Scientist: The target is cytidine deaminase from bacteria, an enzyme that converts cytidine to uridine. The sequence here may be only one domain of it.
Target sequence: MIKQEDKLKLVSKAIEAFHNAYAPYSNFKVGSALLMKNGEIILGANIENCAYGPSNCAERSALFSAYSQGYTKNDISMIAVVTDTPRASTPCGVCRQVIAELMSKDCPIILSNLDQSDIRETDIEKLLPDSFVLS
The binder is a nanobody, numbered by simply counting along the chain.
Starting nanobody sequence: QVQLVESGGGLVQAGGSLRLSCGASGTIFKYHAMGWYRQASGKQRELVASIDIYGYAYYADSVKGRFTISRDNAKNTVYLQMNSLKPEDTAVYYCKASRWYDGEVTVYWGQGTQVTVSS

Computed backbone of the complex, before any changes:
């Protein structure tokens, strides 16, 4: 069982990642952090592109980094996502689909605003019911 | 009953410094993320800086490099050191505390302290 202290530590790390966001076109910054079952933490921030389509969200930045380092779905304990918004924001639909494939269904998703005055815990089954699968 | 009391506001010339304090009572301070907000006349209240229970801080772009948030859990106090003040920093500054526990977030606000920066 993941302790609330571990969830709050991961939110704090997602805030650290937030500072690395490259968002000159939207000015909407997002930070994320993955906790691996081995205790390692992998950070991600959104990285925008002037062509817009090549932009990459914070969740994907972290997940793609973890997989590129040789981790897989079974190595991930949870993800935290932090946004610069009055209330915690949920992932966009593209990021939900990526989470649905790259993380276990029961992995906690912790969503927070920057001052931690709004924190939500959810999972991908709640965020993307009946998700697209190829088999 | 939880109370947050701000102090340290006042009138200062541009380029000057002020140190705001926010004392907390009626709760276990170390479990709260703390923030400073400001509201200029006719404007929306905006987040200036925050500091979580592990000491990690966030700063709005408009104050980076000039303002520093810090906390002293032994004194139940959060501080905002404001350097190189500009007339644009004139506002009522509010302290905010929040705690996530058992799936819910509880939020408290202070009453505010006026900061006025003259040109």
């Amino acid at each position: 069982m993941i302790k609330q202290e571990d969830k709050l530590k991961l939110v704090s790390k997602a805030i650290e990642a937030f500072h690395n966001a490259y968002a000159p076109y939207s000015n909407f910054k997002v930070g994320s952090a993955l906790l691996m079952k081995n205790g390692e933490i992998i950070l991600g921030a959104n990285i925008e592109n002037c062509a817009y389509g090549p932009s990459n969200c914070a969740e994907r930045s972290a997940l793609f980094s973890a997989y590129s380092q040789g981790y897989t779905k079974n190595d991930i304990s949870m993800i935290a996502v932090v946004t610069d918004t009055p209330r915690a924001s949920t992932p966009c639909g593209v990021c939900r689909q990526v989470i649905a494939e790259l993380m276990s269904k029961d992995c906690p998703i912790i969503l927070s605003n920057l001052d931690q005055s709004d924190i939500r815990e959810t999972d991908i089954e709640k965020l993307l019911p009946d998700s697209f699968v190829l088999s | 009953q939880v109370q947050l009391v701000e102090s340290g506001g006042g009138l200062v010339q541009a380029g000057g410094s002020l140190r705001l304090s926010c004392g907390a009572s009626g709760t276990i301070f170390k479990y709260h993320a703390m923030g400073w907000y400001r509201q200029a006349s006719g404007k929306q209240r905006e987040l200036v800086a925050s500091i979580d229970i592990y000491g990690y801080a966030y700063y709005a772009d408009s104050v980076k490099g000039r303002f520093t948030i810090s906390r002293d859990n032994a004194k139940n106090t959060v501080y905002l050191q404001m350097n190189s003040l500009k007339p644009e920093d004139t506002a009522v500054y509010y302290c905010k505390a929040s705690r996530w526990y058992d799936g819910e977030v509880t939020v408290y606000w202070g009453q505010g302290t006026q900061v006025t920066v003259s040109s």
Where on the target does it sit?

Colleague: Mostly on target helix residues between Gln4 and His19, plus a loop from Leu114 to Ser117 and the neighbouring strand residues Asp118, Ile119 and Glu121. The surface is mixed: greasy spots such as Leu8 and Ile15 lie among charged and polar side chains. The nanobody's CDR2 mainly covers the helices, while CDR3 reaches the loop, the strand and Gln4. Everything said here about binding, structures and outcomes alike, is computed, not measured at the bench.

Scientist: Start with Y54N, a single mutation in CDR2. How does that variant compare with the starting design, the first incumbent?

Colleague: The modelled interface deteriorates sharply, and the start remains the incumbent. Tyr54 hydrogen-bonds to the target's Glu5 backbone and packs against target Leu8 and Lys9. With Asn54, the prediction finds no dependable placement. Asparagine is smaller and lacks an aromatic ring, which probably leaves Leu8 poorly covered.

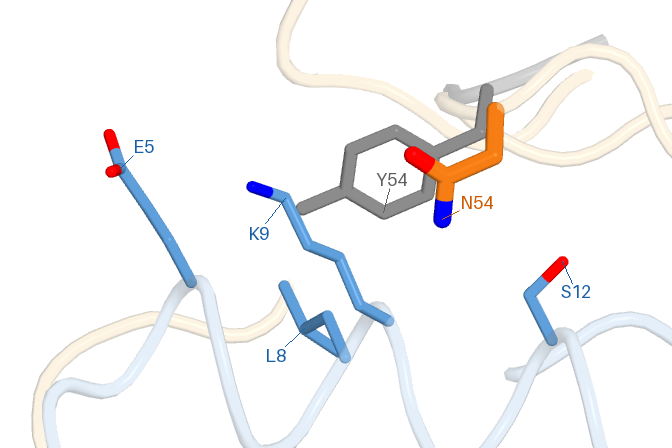
Close-up of Y54N, with the old side chain gray, the new one orange, and target residues Glu5, Leu8, Lys9 and Ser12 blue. Only one of the repeated predictions is pictured each time, with dashes for its possible hydrogen bonds; the text goes by what most predictions agree on, which may be fewer bonds.

Scientist: What about four CDR2 mutations together, Y54W + Y56D + Y58F + Y59T?

Colleague: A sharp deterioration again, so none is kept. In the incumbent, Tyr54 covers target Leu8 and Lys9, Tyr56 lies against Ile15, Glu16 and His19, and Tyr58 touches Phe18, His19 and Leu114. Tyr59 has no steady target contact. The variant has no reliable pose, so its new contacts can't be read. Aspartate near the target's Glu16 may add repulsion, but the blame can't be divided.

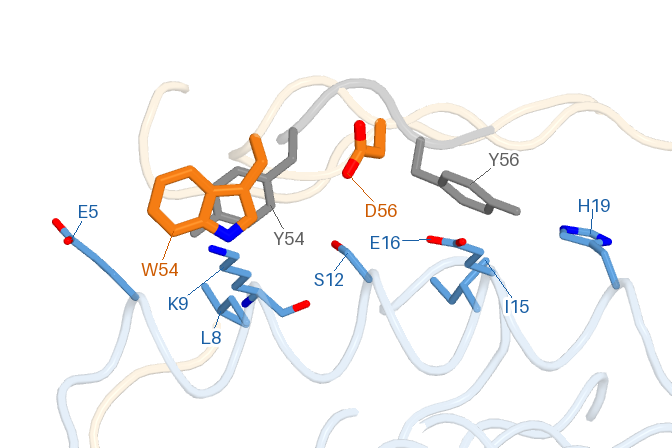
Close-up of Y54W and Y56D beside target residues Glu5, Leu8, Lys9, Ser12, Ile15, Glu16 and His19.

Scientist: And Y54F alone, which removes only the tyrosine's hydroxyl?

Colleague: The modelled interface improves, and Phe54 is carried forward in the new incumbent. The hydrogen bond to the target's Glu5 backbone goes, but the ring still packs on Leu8 and Lys9, now also on Glu5. Here the aromatic surface seems to matter more than the hydroxyl. Elsewhere, the nanobody's Lys64 no longer sits close to the target's like-charged Lys29.

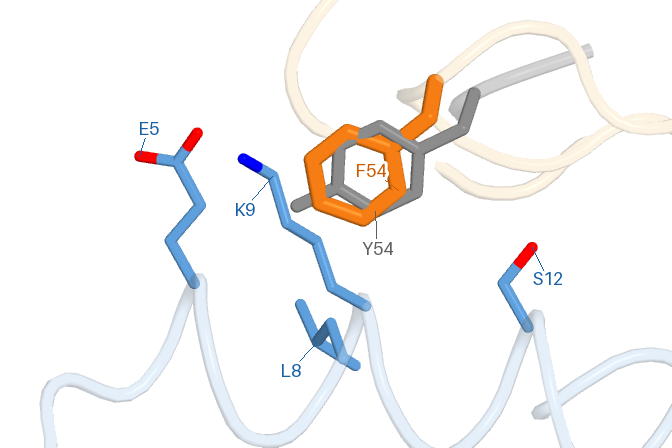
Close-up of Y54F beside target residues Glu5, Leu8, Lys9 and Ser12.

Scientist: Next, a variant spanning two loops: Y56W in CDR2 with S98R + Y101Q + D102N in CDR3.

Colleague: It deteriorates sharply, and the incumbent stands. Before the change, Tyr56 packs on target Ile15 and Glu16, Ser98 on Ser117, and Tyr101 and Asp102 only graze Gln4. Afterwards the modelled complex has no trustworthy arrangement. The contacts don't say which of the four mutations is responsible.

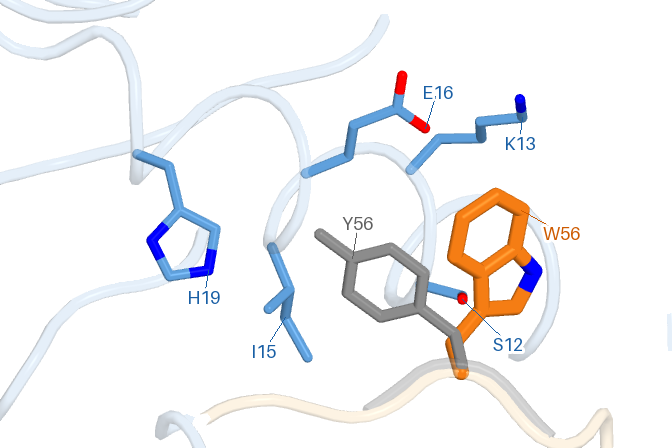
Close-up of Y56W, laid onto the earlier design's pose, beside target residues Ser12, Lys13, Ile15, Glu16 and His19.

Scientist: Take Y101H by itself, then, in CDR3.

Colleague: Nothing much changes: the modelled interface holds level, and the incumbent keeps Tyr101. Both tyrosine and histidine make only marginal contact with the target's Gln4. With so little at stake there, the swap presumably has little to gain or lose.

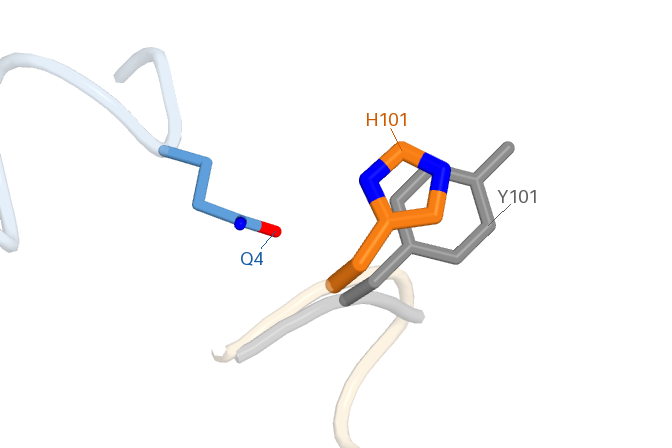
Close-up of Y101H beside target residue Gln4.

Scientist: Now F54D + Y56F in CDR2, joined by S98D + V105I in CDR3.

Colleague: That set is heavily damaging in the model, and nothing from it is kept. The incumbent's Phe54 packs on target Glu5, Leu8 and Lys9, Tyr56 on Ile15 and Glu16, Ser98 on Ser117, and Val105 on Ser117, Asp118 and Ile119. The variant loses any clear pose. Two new negative charges, close to the target's Glu5 and Asp115, are a plausible cause, though not an isolated one.

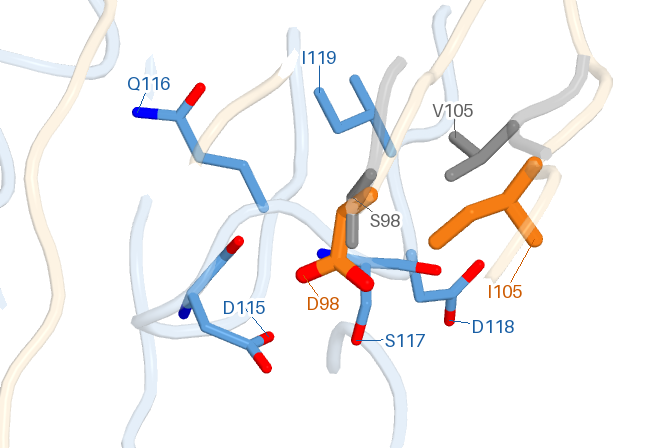
Close-up of V105I and S98D, laid onto the earlier design's pose, beside target residues Asp115, Gln116, Ser117, Asp118 and Ile119.

Scientist: Does Y56F alone, in CDR2, behave differently?

Colleague: It comes out about even with the incumbent, which retains Tyr56. The tyrosine packs on target Ile15 and Glu16, whereas Phe56 makes only slight contact with Ser12. Since losing that packing costs so little, it probably contributes little to the predicted binding.

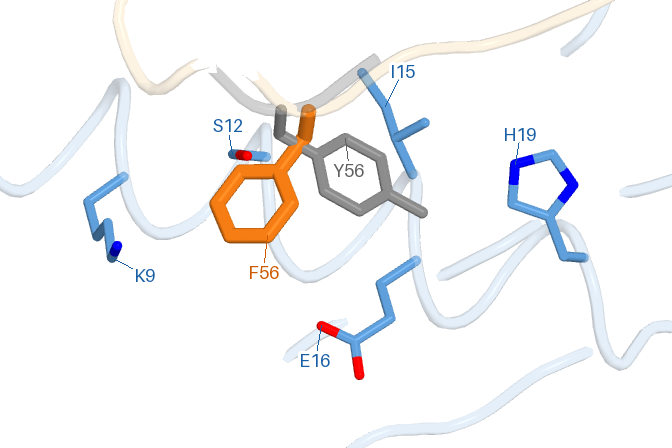
Close-up of Y56F beside target residues Lys9, Ser12, Ile15, Glu16 and His19.

Scientist: What of D52R in CDR2 with K96I + V105A + V107A in CDR3?

Colleague: The modelled interface deteriorates sharply, leaving the incumbent in place. Its Asp52 hydrogen-bonds to target Ser12. Lys96 forms a salt bridge with Asp115 and a hydrogen bond to Ser117. Val105 packs on Ser117, Asp118 and Ile119, and Val107 on Ser117. No confident placement survives the four mutations. Isoleucine can't replace lysine's charge opposite Asp115, a likely contributor, but the others changed too.

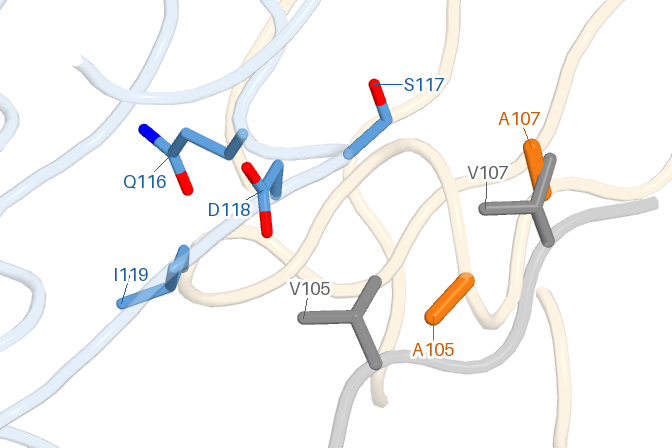
Close-up of V105A and V107A, laid onto the earlier design's pose, beside target residues Gln116, Ser117, Asp118 and Ile119.

Scientist: Consider Y31F in CDR1, F54Y in CDR2, and T106D + V107P in CDR3.

Colleague: Another severe deterioration, so Phe54 and the rest of the incumbent stay. Phe54 packs on target Glu5, Leu8 and Lys9, and Val107 on Ser117. Tyr31 and Thr106 have no steady target contact. The variant gives no settled pose. Tyr54 was workable in the starting design, so F54Y alone seems an unlikely culprit. The remaining three can't be told apart.

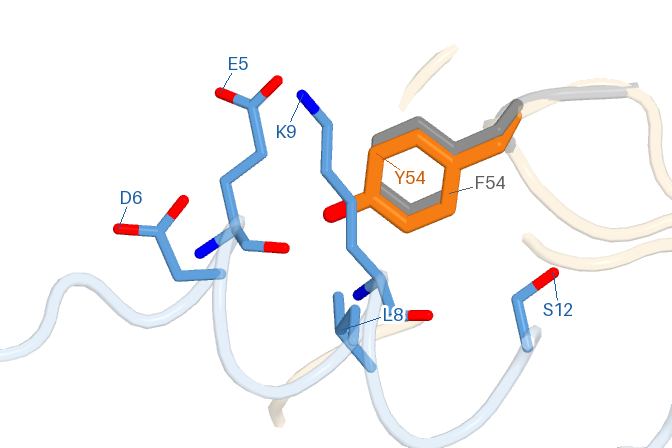
Close-up of F54Y, laid onto the earlier design's pose, beside target residues Glu5, Asp6, Leu8, Lys9 and Ser12.

Scientist: How does W100Y fare, as a lone CDR3 mutation?

Colleague: Badly: the modelled interface deteriorates sharply, and Trp100 stays. The tryptophan packs on target Gln4, Lys7, Leu8, Ile110 and Ile119, and its backbone hydrogen-bonds to Gln4. Tyr100 keeps only the packing on Gln4, Leu8 and Ile119. Its smaller ring probably covers too little of this partly greasy patch.

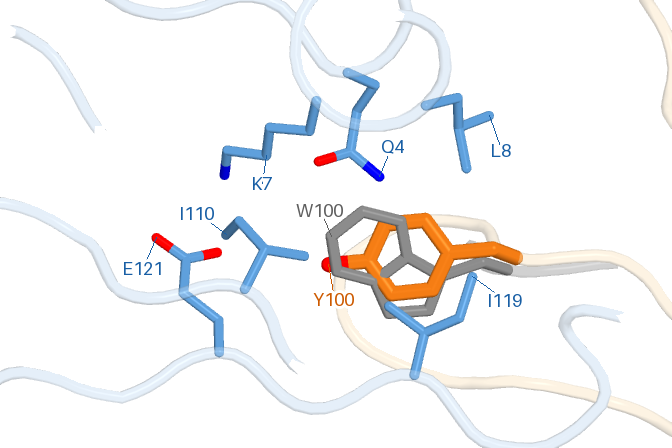
Close-up of W100Y beside target residues Gln4, Lys7, Leu8, Ile110, Ile119 and Glu121.

Scientist: And S98P, also in CDR3?

Colleague: The modelled interface plainly deteriorates, though less drastically, and Ser98 remains. Contact moves from the target's Ser117 to Gln116. Tyr31 newly packs on target Glu5, Leu8 and Lys9, but Leu47 and Ser50 lose their packing on Asp115, and Asp52 loses its hydrogen bond to Ser12. The gains apparently don't repay those losses.

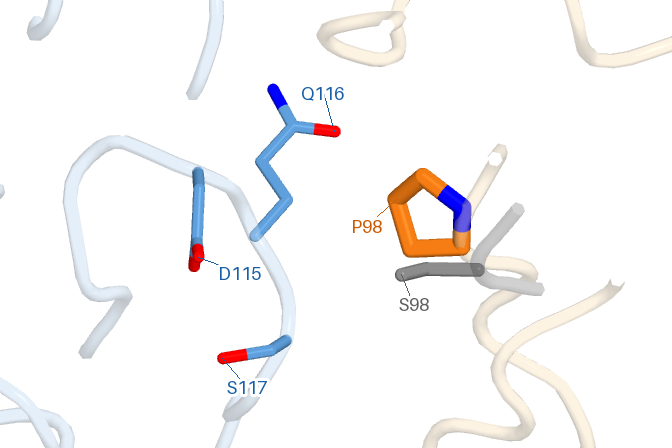
Close-up of S98P beside target residues Asp115, Gln116 and Ser117.

Scientist: W100Y returns in company: S98A + W100Y + Y101E + E104R, all in CDR3.

Colleague: This time the result is roughly level with the incumbent, which still doesn't change. Ala98 packs on target Ser117 as Ser98 did, position 101 still only brushes Gln4, and position 104 has no steady contact either way. Tyr100 loses Lys7 and Ile110 but keeps the backbone hydrogen bond to Gln4 and gains a hydrogen bond to Glu121. Those bonds may offset the smaller ring. Which companion mutation helps is unresolved.

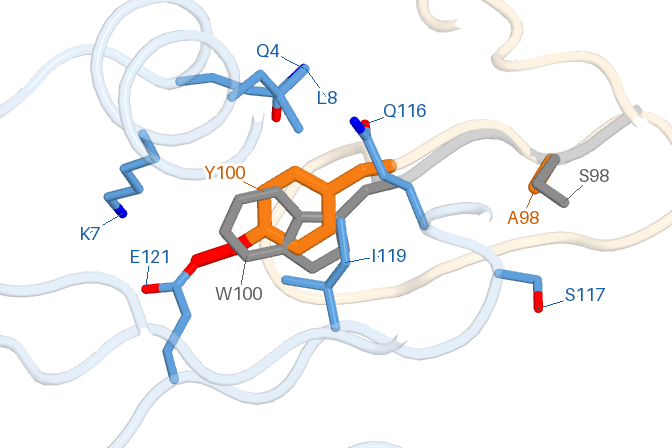
Close-up of W100Y and S98A beside target residues Gln4, Lys7, Leu8, Gln116, Ser117, Ile119 and Glu121.

Scientist: What does V105P do, alone in CDR3?

Colleague: It causes a sharp modelled deterioration, and Val105 is retained. The valine packs on target Ser117, Asp118 and Ile119, while the proline variant has no convincing pose. Proline restricts the backbone, which may keep the loop from adopting the shape it needs.

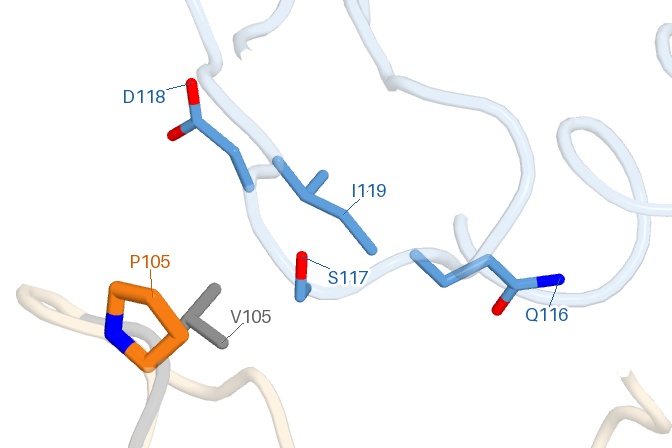
Close-up of V105P beside target residues Gln116, Ser117, Asp118 and Ile119.

Scientist: And S98L, a larger, greasy side chain in CDR3?

Colleague: Again the modelled interface deteriorates sharply, so the incumbent keeps Ser98. The small serine packs on the target's Ser117. With Leu98, the predicted placement becomes uncertain. A bulky nonpolar group probably suits this polar stretch of the target poorly.

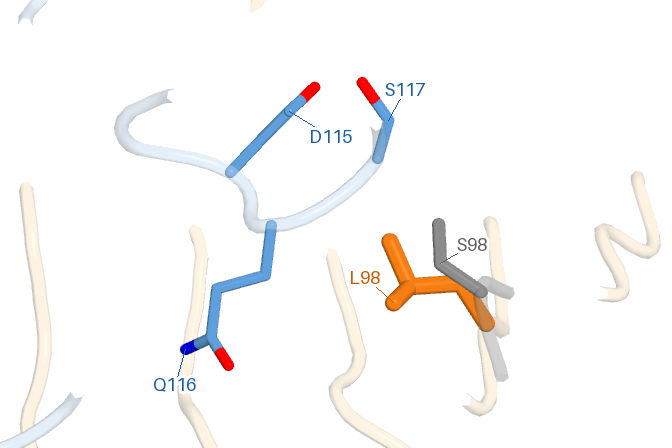
Close-up of S98L beside target residues Asp115, Gln116 and Ser117.

Scientist: Back to CDR2 with Y56E. The target's Glu16 is close by.

Colleague: Even so, the modelled interface improves, and Glu56 joins Phe54 in the new incumbent. It still packs on target Ile15 and Glu16, and it does sit near Glu16's like charge. But it gains a hydrogen bond to target His19, as does the backbone of Ala57. Those polar contacts probably outweigh the repulsion. Val105 loses its packing on target Asp118.

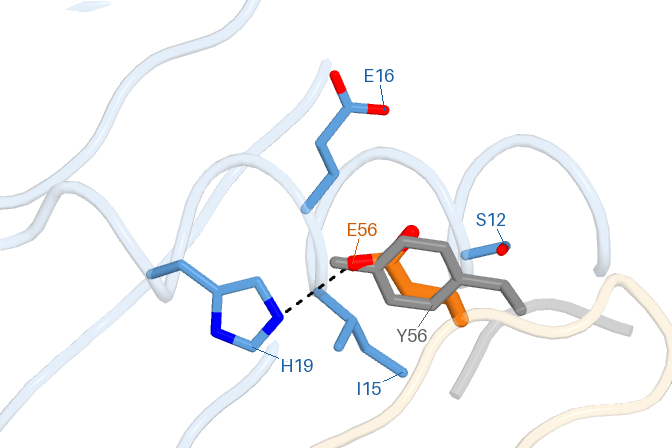
Close-up of Y56E beside target residues Ser12, Ile15, Glu16 and His19.

Scientist: Next, I28S in CDR1, G55E in CDR2, and S98N + V107Q in CDR3.

Colleague: The modelled interface improves, and all four mutations are carried forward. Asn98 hydrogen-bonds to the target's Asp115 backbone and packs on Gln116 and Ser117, where serine touched only Ser117. Gln107 replaces valine's packing on Ser117 with a hydrogen bond to its backbone. Val105 regains Asp118, while Tyr37 loses packing on Asp115 and Lys96 its hydrogen bond to Ser117. Positions 28 and 55 have no steady contact before or after. The new polar contacts are a reasonable explanation, but the mutations weren't separated.

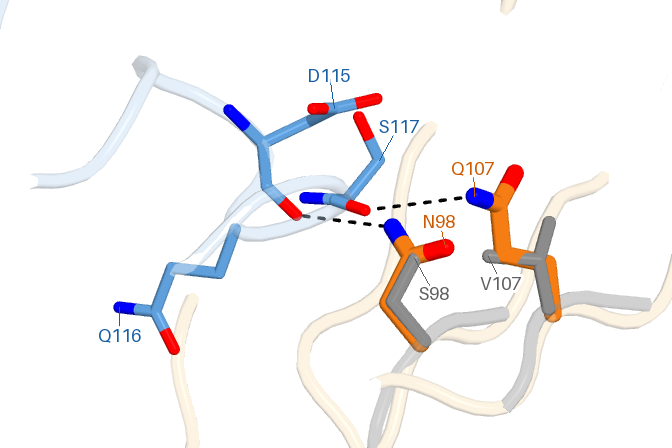
Close-up of S98N and V107Q beside target residues Asp115, Gln116 and Ser117.

Scientist: And F54M + Y58W in CDR2 with N98R + Q107H in CDR3?

Colleague: The modelled interface deteriorates sharply, and the incumbent holds. It has Phe54 on target Glu5, Leu8, Lys9 and Ser12, Tyr58 on Phe18 and Leu114, and the hydrogen bonds of Asn98 and Gln107 to the loop backbone. The variant has no dependable pose. Methionine lacks phenylalanine's aromatic ring, which may contribute, but four changes came at once.

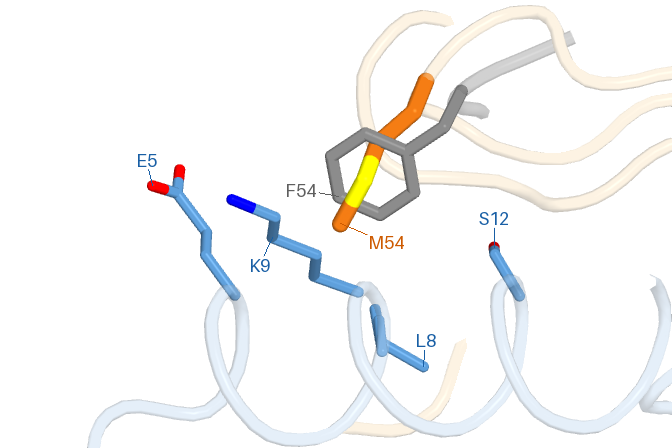
Close-up of F54M beside target residues Glu5, Leu8, Lys9 and Ser12.

Scientist: So which design finishes as the overall best?

Colleague: The one carrying I28S + Y54F + G55E + Y56E + S98N + V107Q. Its modelled interface is far better than the start's, with a confident predicted pose.
Final nanobody sequence: QVQLVESGGGLVQAGGSLRLSCGASGTSFKYHAMGWYRQASGKQRELVASIDIFEEAYYADSVKGRFTISRDNAKNTVYLQMNSLKPEDTAVYYCKANRWYDGEVTQYWGQGTQVTVSS

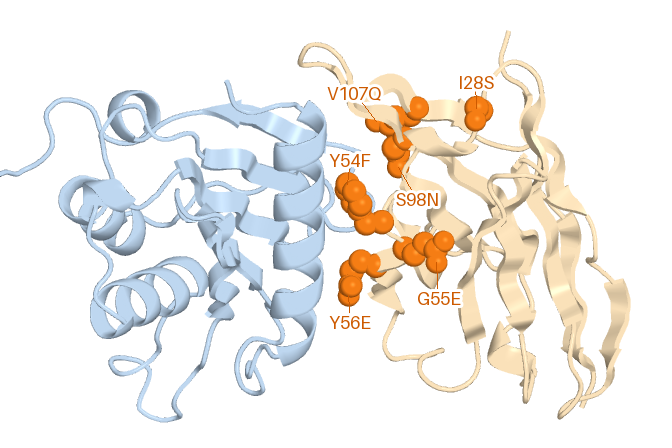
The whole final complex, target pale blue and binder pale orange, with the side chains that differ from the start as orange spheres.

Scientist: What, then, does this target want from a binder?

Colleague: The predictions favor an aromatic side chain at binder position 54, against target Leu8 and Lys9: phenylalanine beats tyrosine, and asparagine fails alone. At 100, tryptophan is the safer choice over Gln4, Leu8 and Ile119; tyrosine fails alone but holds level in one combination. At 56, glutamate is favored, probably through target His19, while phenylalanine is merely neutral.

Facing the target's 115–117 loop, position 98 favors something small or modestly polar. Serine and alanine are tolerated, and asparagine arrives in an improving group; proline and leucine hurt on their own. Glutamine at 107 comes from that same group, so its own share is unknown. Keep valine at 105, and avoid proline there.

Lys96 opposite target Asp115 and Asp52 beside Ser12 look worth keeping, though they were changed only within a failing group. Position 101 seems forgiving. Be wary of adding negative charge at 54 or 98, near target Glu5 and Asp115, although that too was tried only in combination.